# A nanobody against a Leptospira helix-turn-helix protein

The starting design was a nanobody with its CDR2 laid along a helix of the target, a DNA-binding helix-turn-helix protein from Leptospira, and its CDR3 against a nearby loop.

Target sequence, possibly one domain of the protein: MDKDKRTRLKIILEYLKEEKGLNQGQVATMIGLTSGAVTKMLKNERAITNKTMLLFEHIHDISFEWFMSGFGEMILKKKGAIRSTDSNRELFQKILKRKGMIKLLESLLNLTDSQLSAVKNIVDNFKN

Starting nanobody: EVQLVESGGGLVQAGGSLRLSCVASGINVEKNLMAWYRQPPGNERDWVATIFGRTLVYADSVKGRFTVSRDNAKNTLYLQMNSLEPEDTATYYCWDQKHSIWGQGTLVTVSS

Structure prediction before any mutation:
């Protein structure tokens, strides 16, 4: 196992403890592991899999790319993502409630950027 | 533009103490993930400690003996080294993770 990845896992665990108040057992449980499994990863007795680090990204907002390369931001930006996620959730529920909307969106995904722009102009004109 | 300048190295007897400084320009030490590394003679660079916000992490070999701190007003990172051992002899480097920039290093020699 890469020595640098083991060091970055140490940094992740200390960060989550200091900034989120999560001990190692809580961190592990939230991603479907035991504290012992995490300890074995730190001791180079168990591999740190891509799946494990994607769960760290999804659950704890630790950048998978930072973990793999050491470059870039360690923590995924939450303010913009949280606001975008909330706005997208509201929009998505409106989409699900509207009959025929899903089928329309599937058709729109097949368009080129210029075709999509033309459709948007048409839609904008209907709103008046 | 981004520059890290280490200082404070020197010759010290085993059991002694030394404080290293890393003056940064072009970056903000408060907001960046910063680290200390060391390169013993004839060996690869080894990680020593990391500071990121309130998070402090140390290599097992230095835990309890070394302390990282920073002075945000001076944009400076410090490494306080206590209970020095001959095995701590190395060139010490400050590192900014975001830009992947190293300082030029400061030599610490611990005599027996």
């Amino acid at each position: 196992m890469d020595k640098d990845k083991r060091t970055r896992l140490k940094i992740i665990l200390e960060y989550l403890k200091e900034e989120k108040g999560l001990n190692q057992g809580q961190v592990a449980t939230m991603i479907g592991l035991t504290s012992g499994a995490v300890t074995k990863m730190l001791k180079n007795e168990r591999a740190i899999t891509n799946k494990t680090m994607l769960l760290f990204e999804h659950i704890h907002d630790i950048s998978f790319e930072w973990f793999m390369s050491g470059f870039g931001e360690m923590i995924l930006k939450k303010k913009g993502a949280i606001r975008s996620t909330d706005s997208n959730r509201e929009l998505f529920q409106k989409i699900l409630k509207r009959k025929g909307m899903i089928k329309l969106l599937e058709s729109l995904l097949n368009l080129t950027d210029s075709q999509l722009s033309a459709v948007k102009n048409i839609v904008d004109n209907f709103k008046n | 533009e981004v520059q890290l300048v280490e200082s404070g190295g020197g010759l010290v007897q085993a059991g002694g103490s030394l404080r290293l400084s890393c003056v940064a320009s072009g970056i903000n030490v408060e907001k960046n993930l910063m680290a200390w590394y060391r390169q013993p003679p004839g060996n690869e660079r080894d990680w020593v400690a990391t500071i990121f916000g309130r998070t402090l992490v140390y290599a097992d070999s230095v835990k309890g003996r070394f302390t990282v701190s920073r002075d945000n007003a001076k944009n400076t990172l410090y490494l306080q080294m206590n209970s020095l051992e001959p095995e701590d002899t190395a060139t010490y480097y400050c590192w900014d993770q975001k830009h992947s920039i190293w300082g030029q290093g400061t030599l610490v020699t611990v005599s027996s």

Numbering is sequential along each chain and follows no antibody scheme. Every structure and binding verdict here came from computation rather than experiment.

On the helix, the nanobody's Thr50, Thr55 and Val57 covered the target's Lys10, Ile11, Glu14 and Tyr15, while its Arg54 reached Glu18 and Glu19. Its Phe52 lay between the target's Tyr15, Met74 and Ile75. From CDR3, Gln97, Lys98 and Ser100 met the target's Trp66 and the loop from Gly70 to Glu73. The framework added salt bridges, from Asp46 to the target's Lys3 and from Asp60 to its Lys10.

Each mutant was made from the best design so far and compared with it. All changes were in the nanobody.

## CDR2 and the target helix

My read on Thr50→Ile with Tyr58→Arg, both in CDR2, was a large predicted loss of affinity. Thr50 had rested against the target's Ile11, and Tyr58 had only grazed its Lys10. The mutant could not be placed reliably, leaving no new contacts to inspect. Crowding at Ile11 or repulsion from Lys10 were both possible.

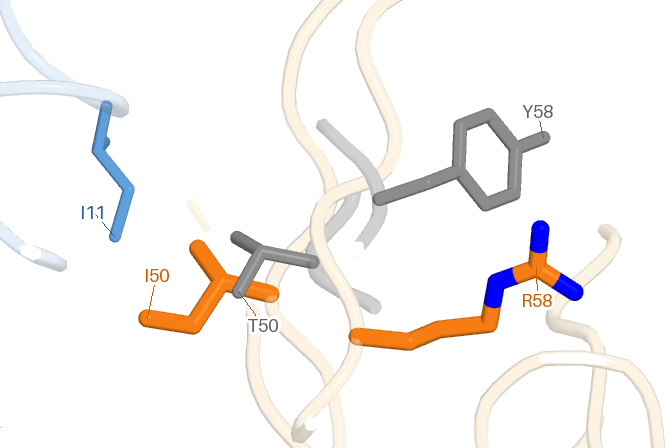
Thr50→Ile and Tyr58→Arg near Ile11, with old side chains gray, new ones orange and target residues blue. Throughout, dashed lines are the polar contacts of just the one model drawn; only those that persist from model to model count as bonds in the text.

I flagged Thr50→Ile with Arg54→Asn as probably far looser than the starting design. Again no dependable complex emerged. Arg54 had formed a salt bridge with the target's Glu19 and a hydrogen bond to its Glu18 backbone, and asparagine is shorter and uncharged. Ile50 was common to both losses, but was never tested alone.

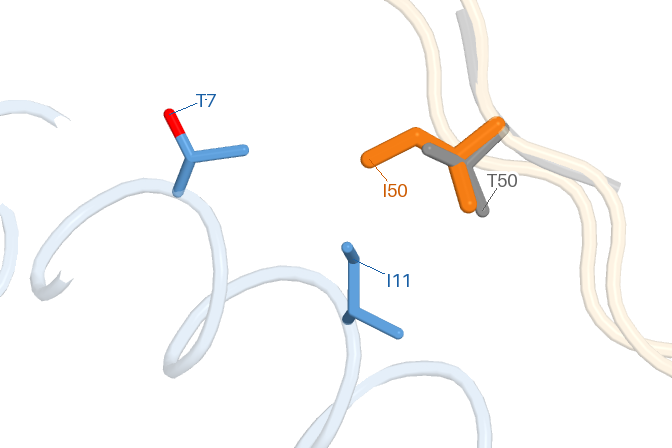
Thr50→Ile near the target's Thr7 and Ile11, overlaid on the earlier pose.

In silico, Phe52→Trp with Val57→Thr lowered affinity sharply. Phe52 had sat among the target's Tyr15, Met74 and Ile75, and Val57 across its Lys10, Ile11 and Glu14. The pair added bulk at one nonpolar contact and a hydroxyl at the other. Without a trustworthy pose, I could not separate their effects.

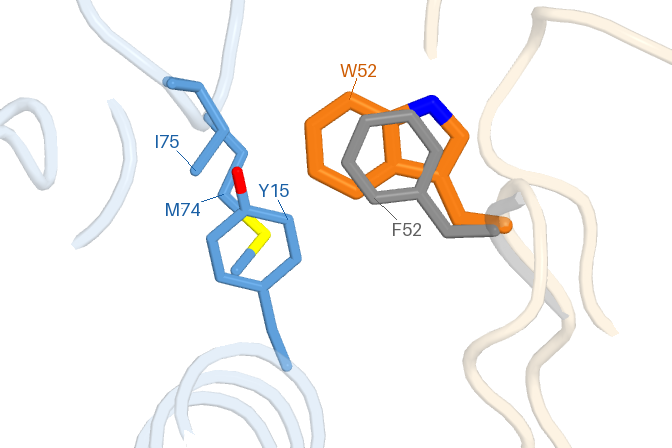
Phe52→Trp beside the target's Tyr15, Met74 and Ile75, overlaid on the earlier pose.

I read Leu33→Val in CDR1 with Tyr58→Glu as another large predicted loss. The old contacts did not explain it: Leu33 had only brushed the target's Trp66 and Met74, and Tyr58 its Lys10. Glutamate might seem a good partner for that lysine, yet the mutant found no convincing position on the target.

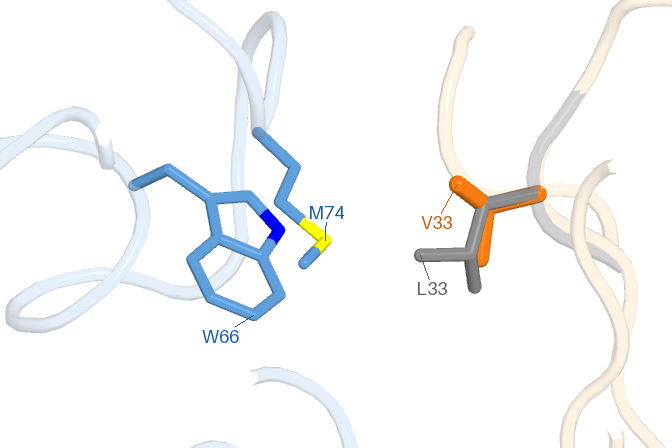
Leu33→Val near the target's Trp66 and Met74, overlaid on the earlier pose.

Phe52→Trp on its own was flagged as probably much looser than the starting design. It too lacked a credible pose, so tryptophan was enough to produce such a loss without Val57→Thr. I inferred that the space between the target's Tyr15, Met74 and Ile75 could hold a phenyl ring but not the larger indole.

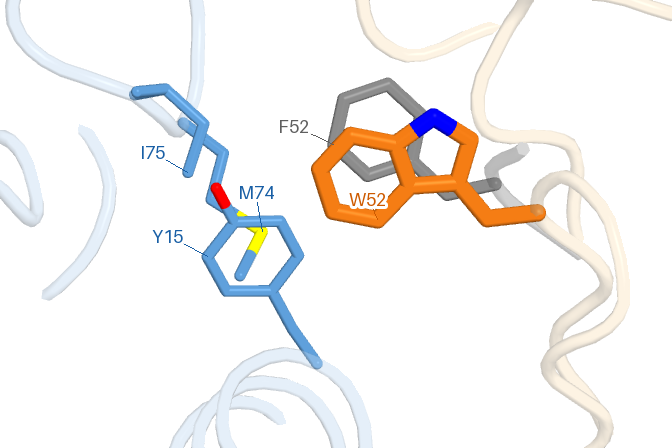
Phe52→Trp with the target's Tyr15, Met74 and Ile75.

## CDR3 and the edges of the site

By computation, Arg54→Ala with Ser100→Leu reduced affinity greatly. Alanine could not reproduce arginine's bonds to the target's Glu18 and Glu19, and leucine put a larger, greasy group where serine had touched its Phe71. The complex was too uncertain to show which mattered.

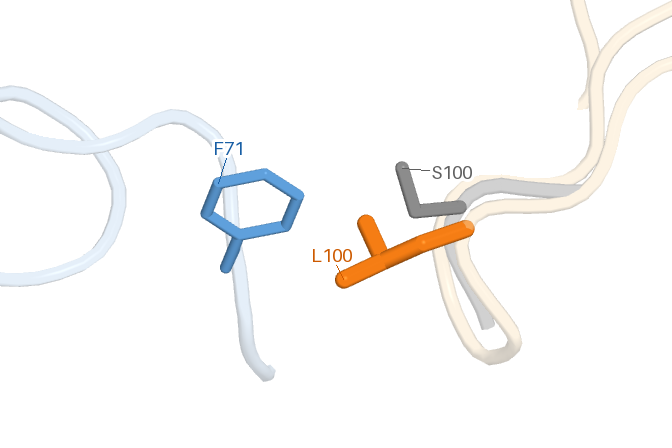
Ser100→Leu beside the target's Phe71, overlaid on the earlier pose.

My read on Lys98→Ala was no real difference in predicted affinity. The lysine had formed a salt bridge with the target's Glu73, whereas alanine made no lasting contact. That bridge apparently contributed little, as is common when water competes for both charges. The starting design remained the best design so far.

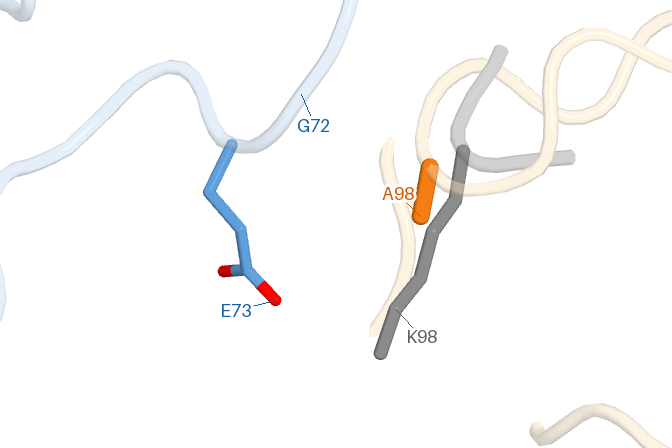
Lys98→Ala near the target's Gly72 and Glu73.

I flagged Gly53→Leu with Ser100→Asn as probably tighter than the starting design. Gly53 had made no consistent contact, but leucine lay against the target's Glu19, and the neighboring Arg54 gained a backbone hydrogen bond to that glutamate. Asn100 touched the target's Phe71 as serine had, and the framework's Trp47 picked up its Lys10. The new contacts around Glu19 offered a plausible explanation, though neither change was isolated. Both were carried forward.

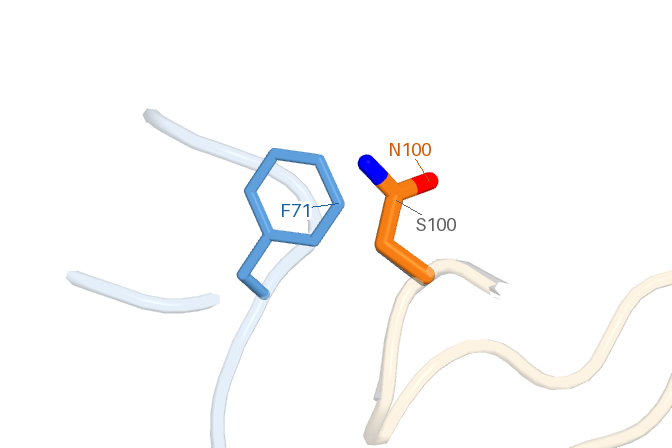
Ser100→Asn beside the target's Phe71.

In silico, Gln97→Ser raised affinity greatly. Glutamine had hydrogen-bonded to the backbone of the target's Gly70 and Gly72. Serine gave up Gly70, but bonded to Trp66 and held the Gly72 backbone through both its side chain and its main chain. The nanobody's Leu33 now settled against Trp66 and Met74, and its Trp95 against Gly70, although Trp47 lost Lys10. The shorter side chain probably let the surfaces fit more closely. This mutant became the best design so far.

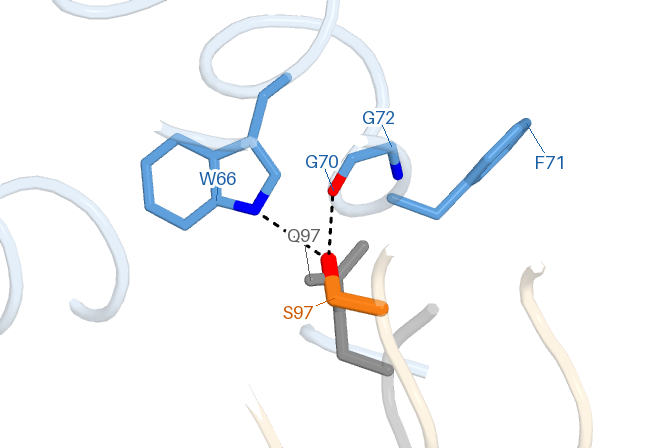
Gln97→Ser with the target's Trp66, Gly70, Phe71 and Gly72.

## The acidic patch and the hydrophobic center

For Arg54→Gln, my read was a large predicted drop in affinity. Glutamine kept the backbone hydrogen bond to the target's Glu19, but lost the salt bridge and the bond to the Glu18 backbone. This acidic patch seemed to need arginine's charge and reach, which also fitted the earlier losses involving asparagine and alanine.

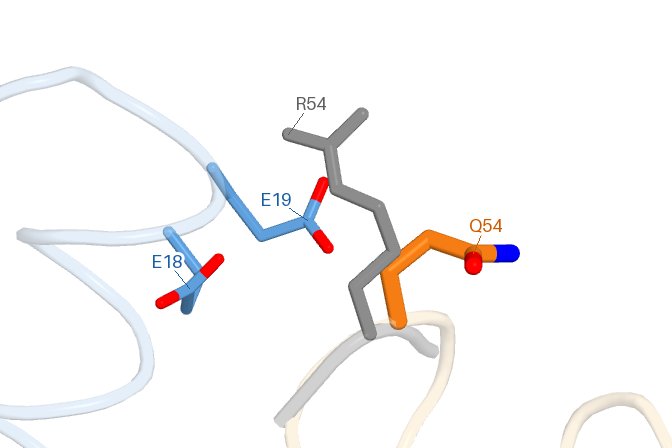
Arg54→Gln beside the target's Glu18 and Glu19.

Leu33→Met with Phe52→Met was flagged as probably indistinguishable from the best design so far. Met33 kept leucine's contacts with the target's Trp66 and Met74. Met52 still touched Met74 and Ile75 but no longer Tyr15, and the nanobody's Ser97 lost its bond to Trp66. Flexible methionine could presumably adapt to a space that tryptophan overfilled. The pair was not kept.

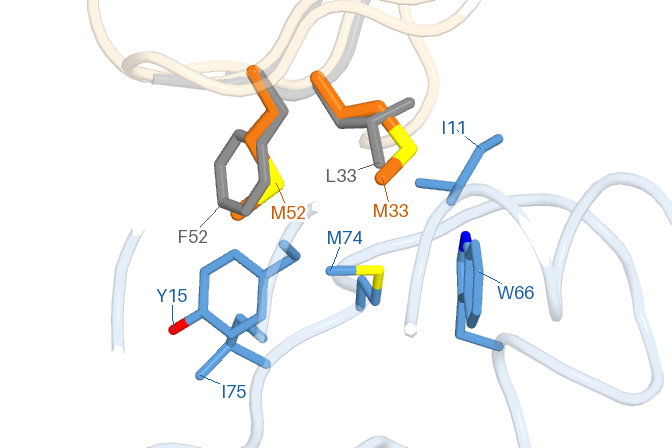
Leu33→Met and Phe52→Met among the target's Ile11, Tyr15, Trp66, Met74 and Ile75.

## Around Trp66 and Gly72

In silico, Ser97→Asp lowered affinity. Aspartate retained hydrogen bonds to the target's Trp66 and Gly72 and added contact with Phe71 and Gly72, but the nanobody's Leu33 came away from Trp66. I suspected that stripping water from a carboxylate in this close fit cost more than the extra contact returned.

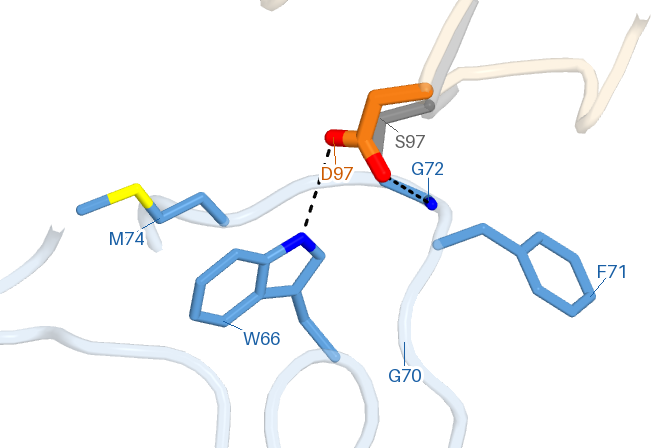
Ser97→Asp with the target's Trp66, Gly70, Phe71, Gly72 and Met74.

I read Ser97→Tyr as a large predicted loss. The ring leaned on the target's Trp66, but all of serine's hydrogen bonds disappeared, including the main-chain one to Gly72. The nanobody's Trp95 also left Gly70. Tyrosine's bulk probably held CDR3 away from the loop.

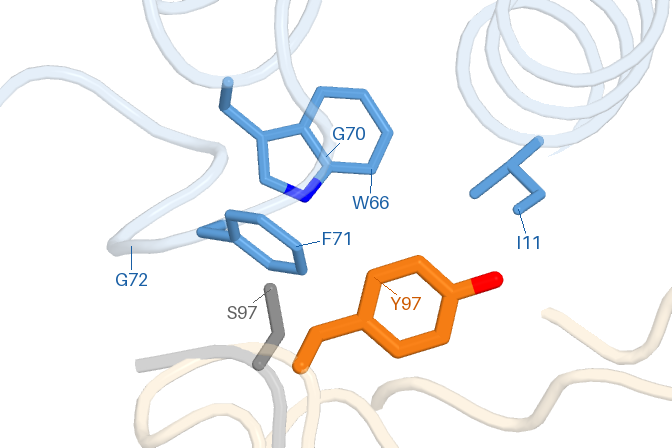
Ser97→Tyr with the target's Ile11, Trp66, Gly70, Phe71 and Gly72.

I flagged Leu33→Phe with Lys98→Ile as probably far looser than the best design so far. Phe33 kept the target's Trp66 and Met74 and reached Ile11, as did the nanobody's Trp47, but Ser97 lost its bond to Trp66. Ile98 still touched the target's Glu73, shedding both lysine's salt bridge and its close approach to the like-charged Lys77. Since Lys98 had been dispensable in the starting design, I suspected crowding by Phe33, though the pair could not establish that.

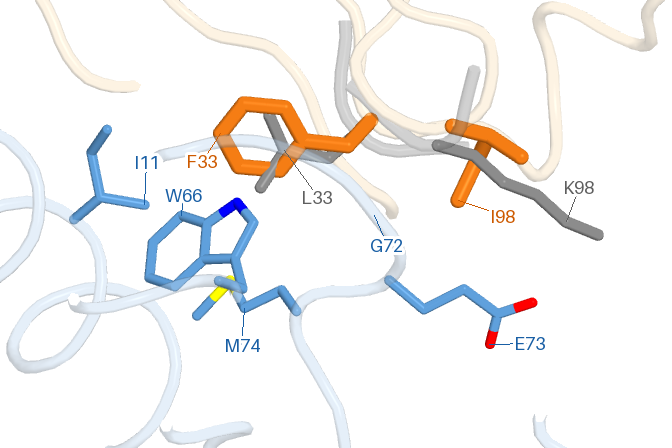
Leu33→Phe and Lys98→Ile with the target's Ile11, Trp66, Gly72, Glu73 and Met74.

Computed affinity fell steeply for Arg54→Gln with Ser97→Thr. No reliable complex remained to show the fate of arginine's bonds to the target's Glu18 and Glu19, or serine's to Trp66 and Gly72. Arg54→Gln had already been very costly alone, so this mutant said little about threonine.

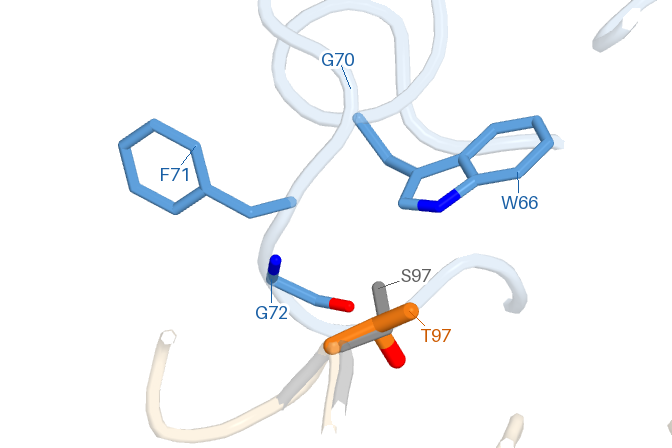
Ser97→Thr near the target's Trp66 and Gly70 to Gly72, overlaid on the earlier pose.

My read on Ser97→Val was a major loss of predicted affinity. The mutant could not be positioned with any certainty. Valine has no hydroxyl to offer the target's Trp66 or Gly72, and it branches close to the backbone, where room was probably scarce.

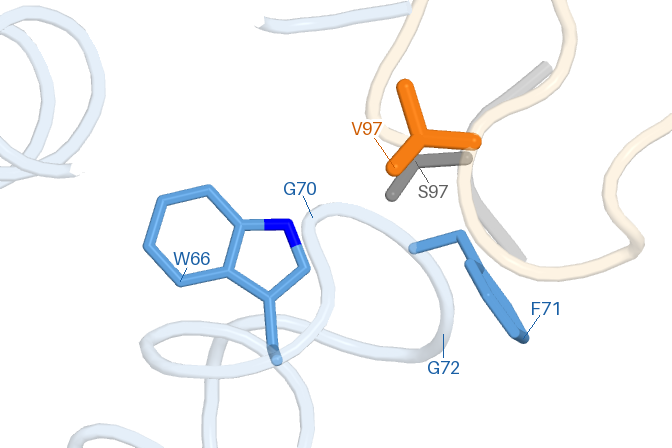
Ser97→Val near the target's Trp66 and Gly70 to Gly72, overlaid on the earlier pose.

## Along the loop and the helix

Trp95→Leu, in CDR3, was flagged as probably on a par with the best design so far. Tryptophan had lain against the target's Gly70 and Phe71, while leucine made no persistent contact, and Ser97 lost its side-chain bond to Gly72. Elsewhere the nanobody's Trp47 gained contact with Ile11, its Arg54 nestled against Glu19, and its Lys63 approached the like-charged Lys10. Either the ring contributed little or these shifts balanced out. Trp95 stayed.

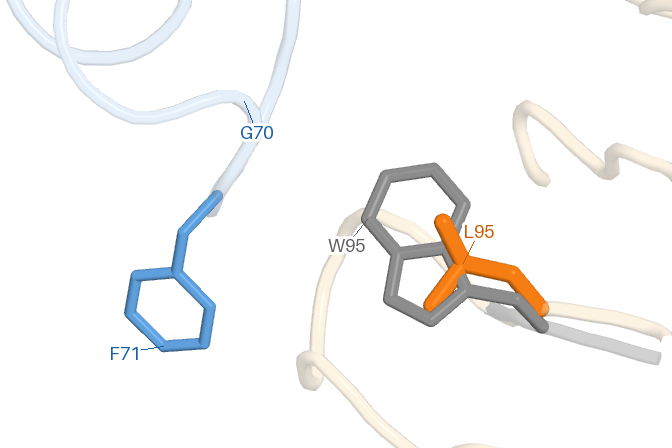
Trp95→Leu beside the target's Gly70 and Phe71.

In silico, Thr55→Trp in CDR2 cut affinity severely. Threonine had fitted against the target's Glu14 and Tyr15, and the mutant yielded no believable pose. With CDR2 lying so close to the helix, there was probably no room for an indole.

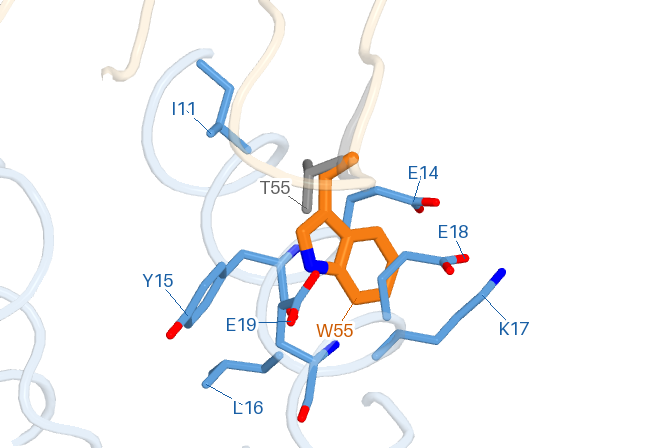
Thr55→Trp against the target's Ile11 and Glu14 to Glu19, overlaid on the earlier pose.

I read Ser97→Ala as a large predicted loss. The main-chain hydrogen bond to the target's Gly72 survived, but the side-chain bonds to Trp66 and Gly72 were gone and the nanobody shifted. Alanine is serine without the hydroxyl, so small size alone was evidently not enough. Other mutants had tolerated losing either bond, which suggested that the two backed each other up.

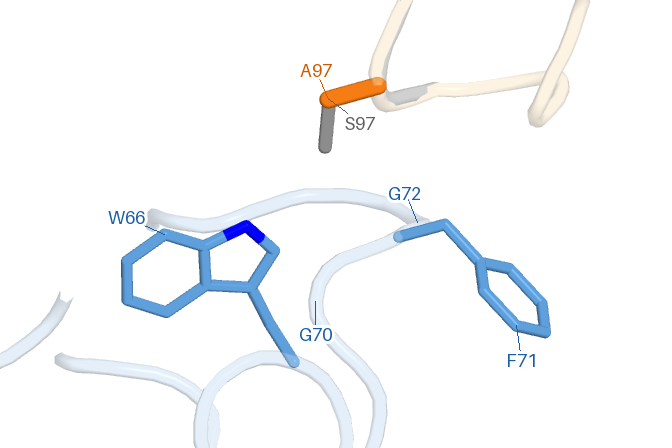
Ser97→Ala with the target's Trp66, Gly70, Phe71 and Gly72.

## What the target wants from a binder

The best design overall carried Gly53→Leu, Gln97→Ser and Ser100→Asn. Its interface was modelled with confidence, and it was predicted to bind far better than the starting design.

Final nanobody: EVQLVESGGGLVQAGGSLRLSCVASGINVEKNLMAWYRQPPGNERDWVATIFLRTLVYADSVKGRFTVSRDNAKNTLYLQMNSLEPEDTATYYCWDSKHNIWGQGTLVTVSS

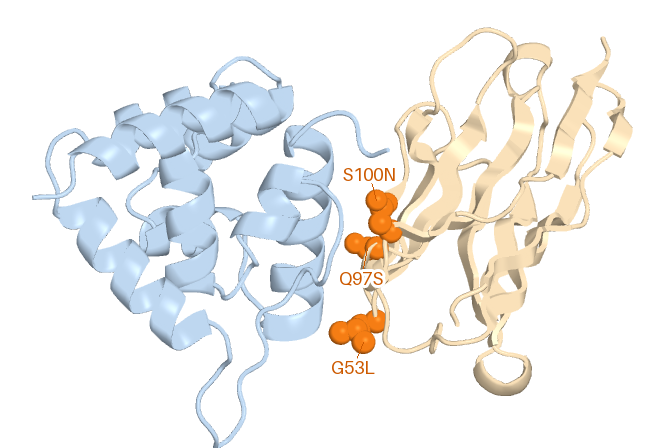
The final complex, with the target pale blue, the nanobody pale orange and side chains that differ from the start as orange spheres.

The predictions favored a close fit anchored by polar contacts on both the helix and the loop. At nanobody position 97 they favored serine, small and neutral, with a hydroxyl for the target's Trp66 and Gly72 backbone. Longer, charged, aromatic and nonpolar side chains all fared worse. At position 54 they favored arginine, facing the target's Glu18 and Glu19. Leu53 and Asn100 helped as a pair.

Between those anchors, the models favored moderately sized hydrophobic residues: Leu33 against the target's Trp66 and Met74, and Phe52 against its Tyr15, Met74 and Ile75, with a pair of methionines doing about as well. Compact Thr55 suited the helix. Thr50, Val57 and Tyr58 were changed only in pairs, always with large predicted losses, so I would keep them provisionally, along with the untested salt bridges from Asp46 and Asp60. Trp95 and Lys98 looked more forgiving.

The predictions argued most clearly against tryptophan at 52 or 55, losing the arginine at 54, and removing the hydroxyl or adding bulk at 97.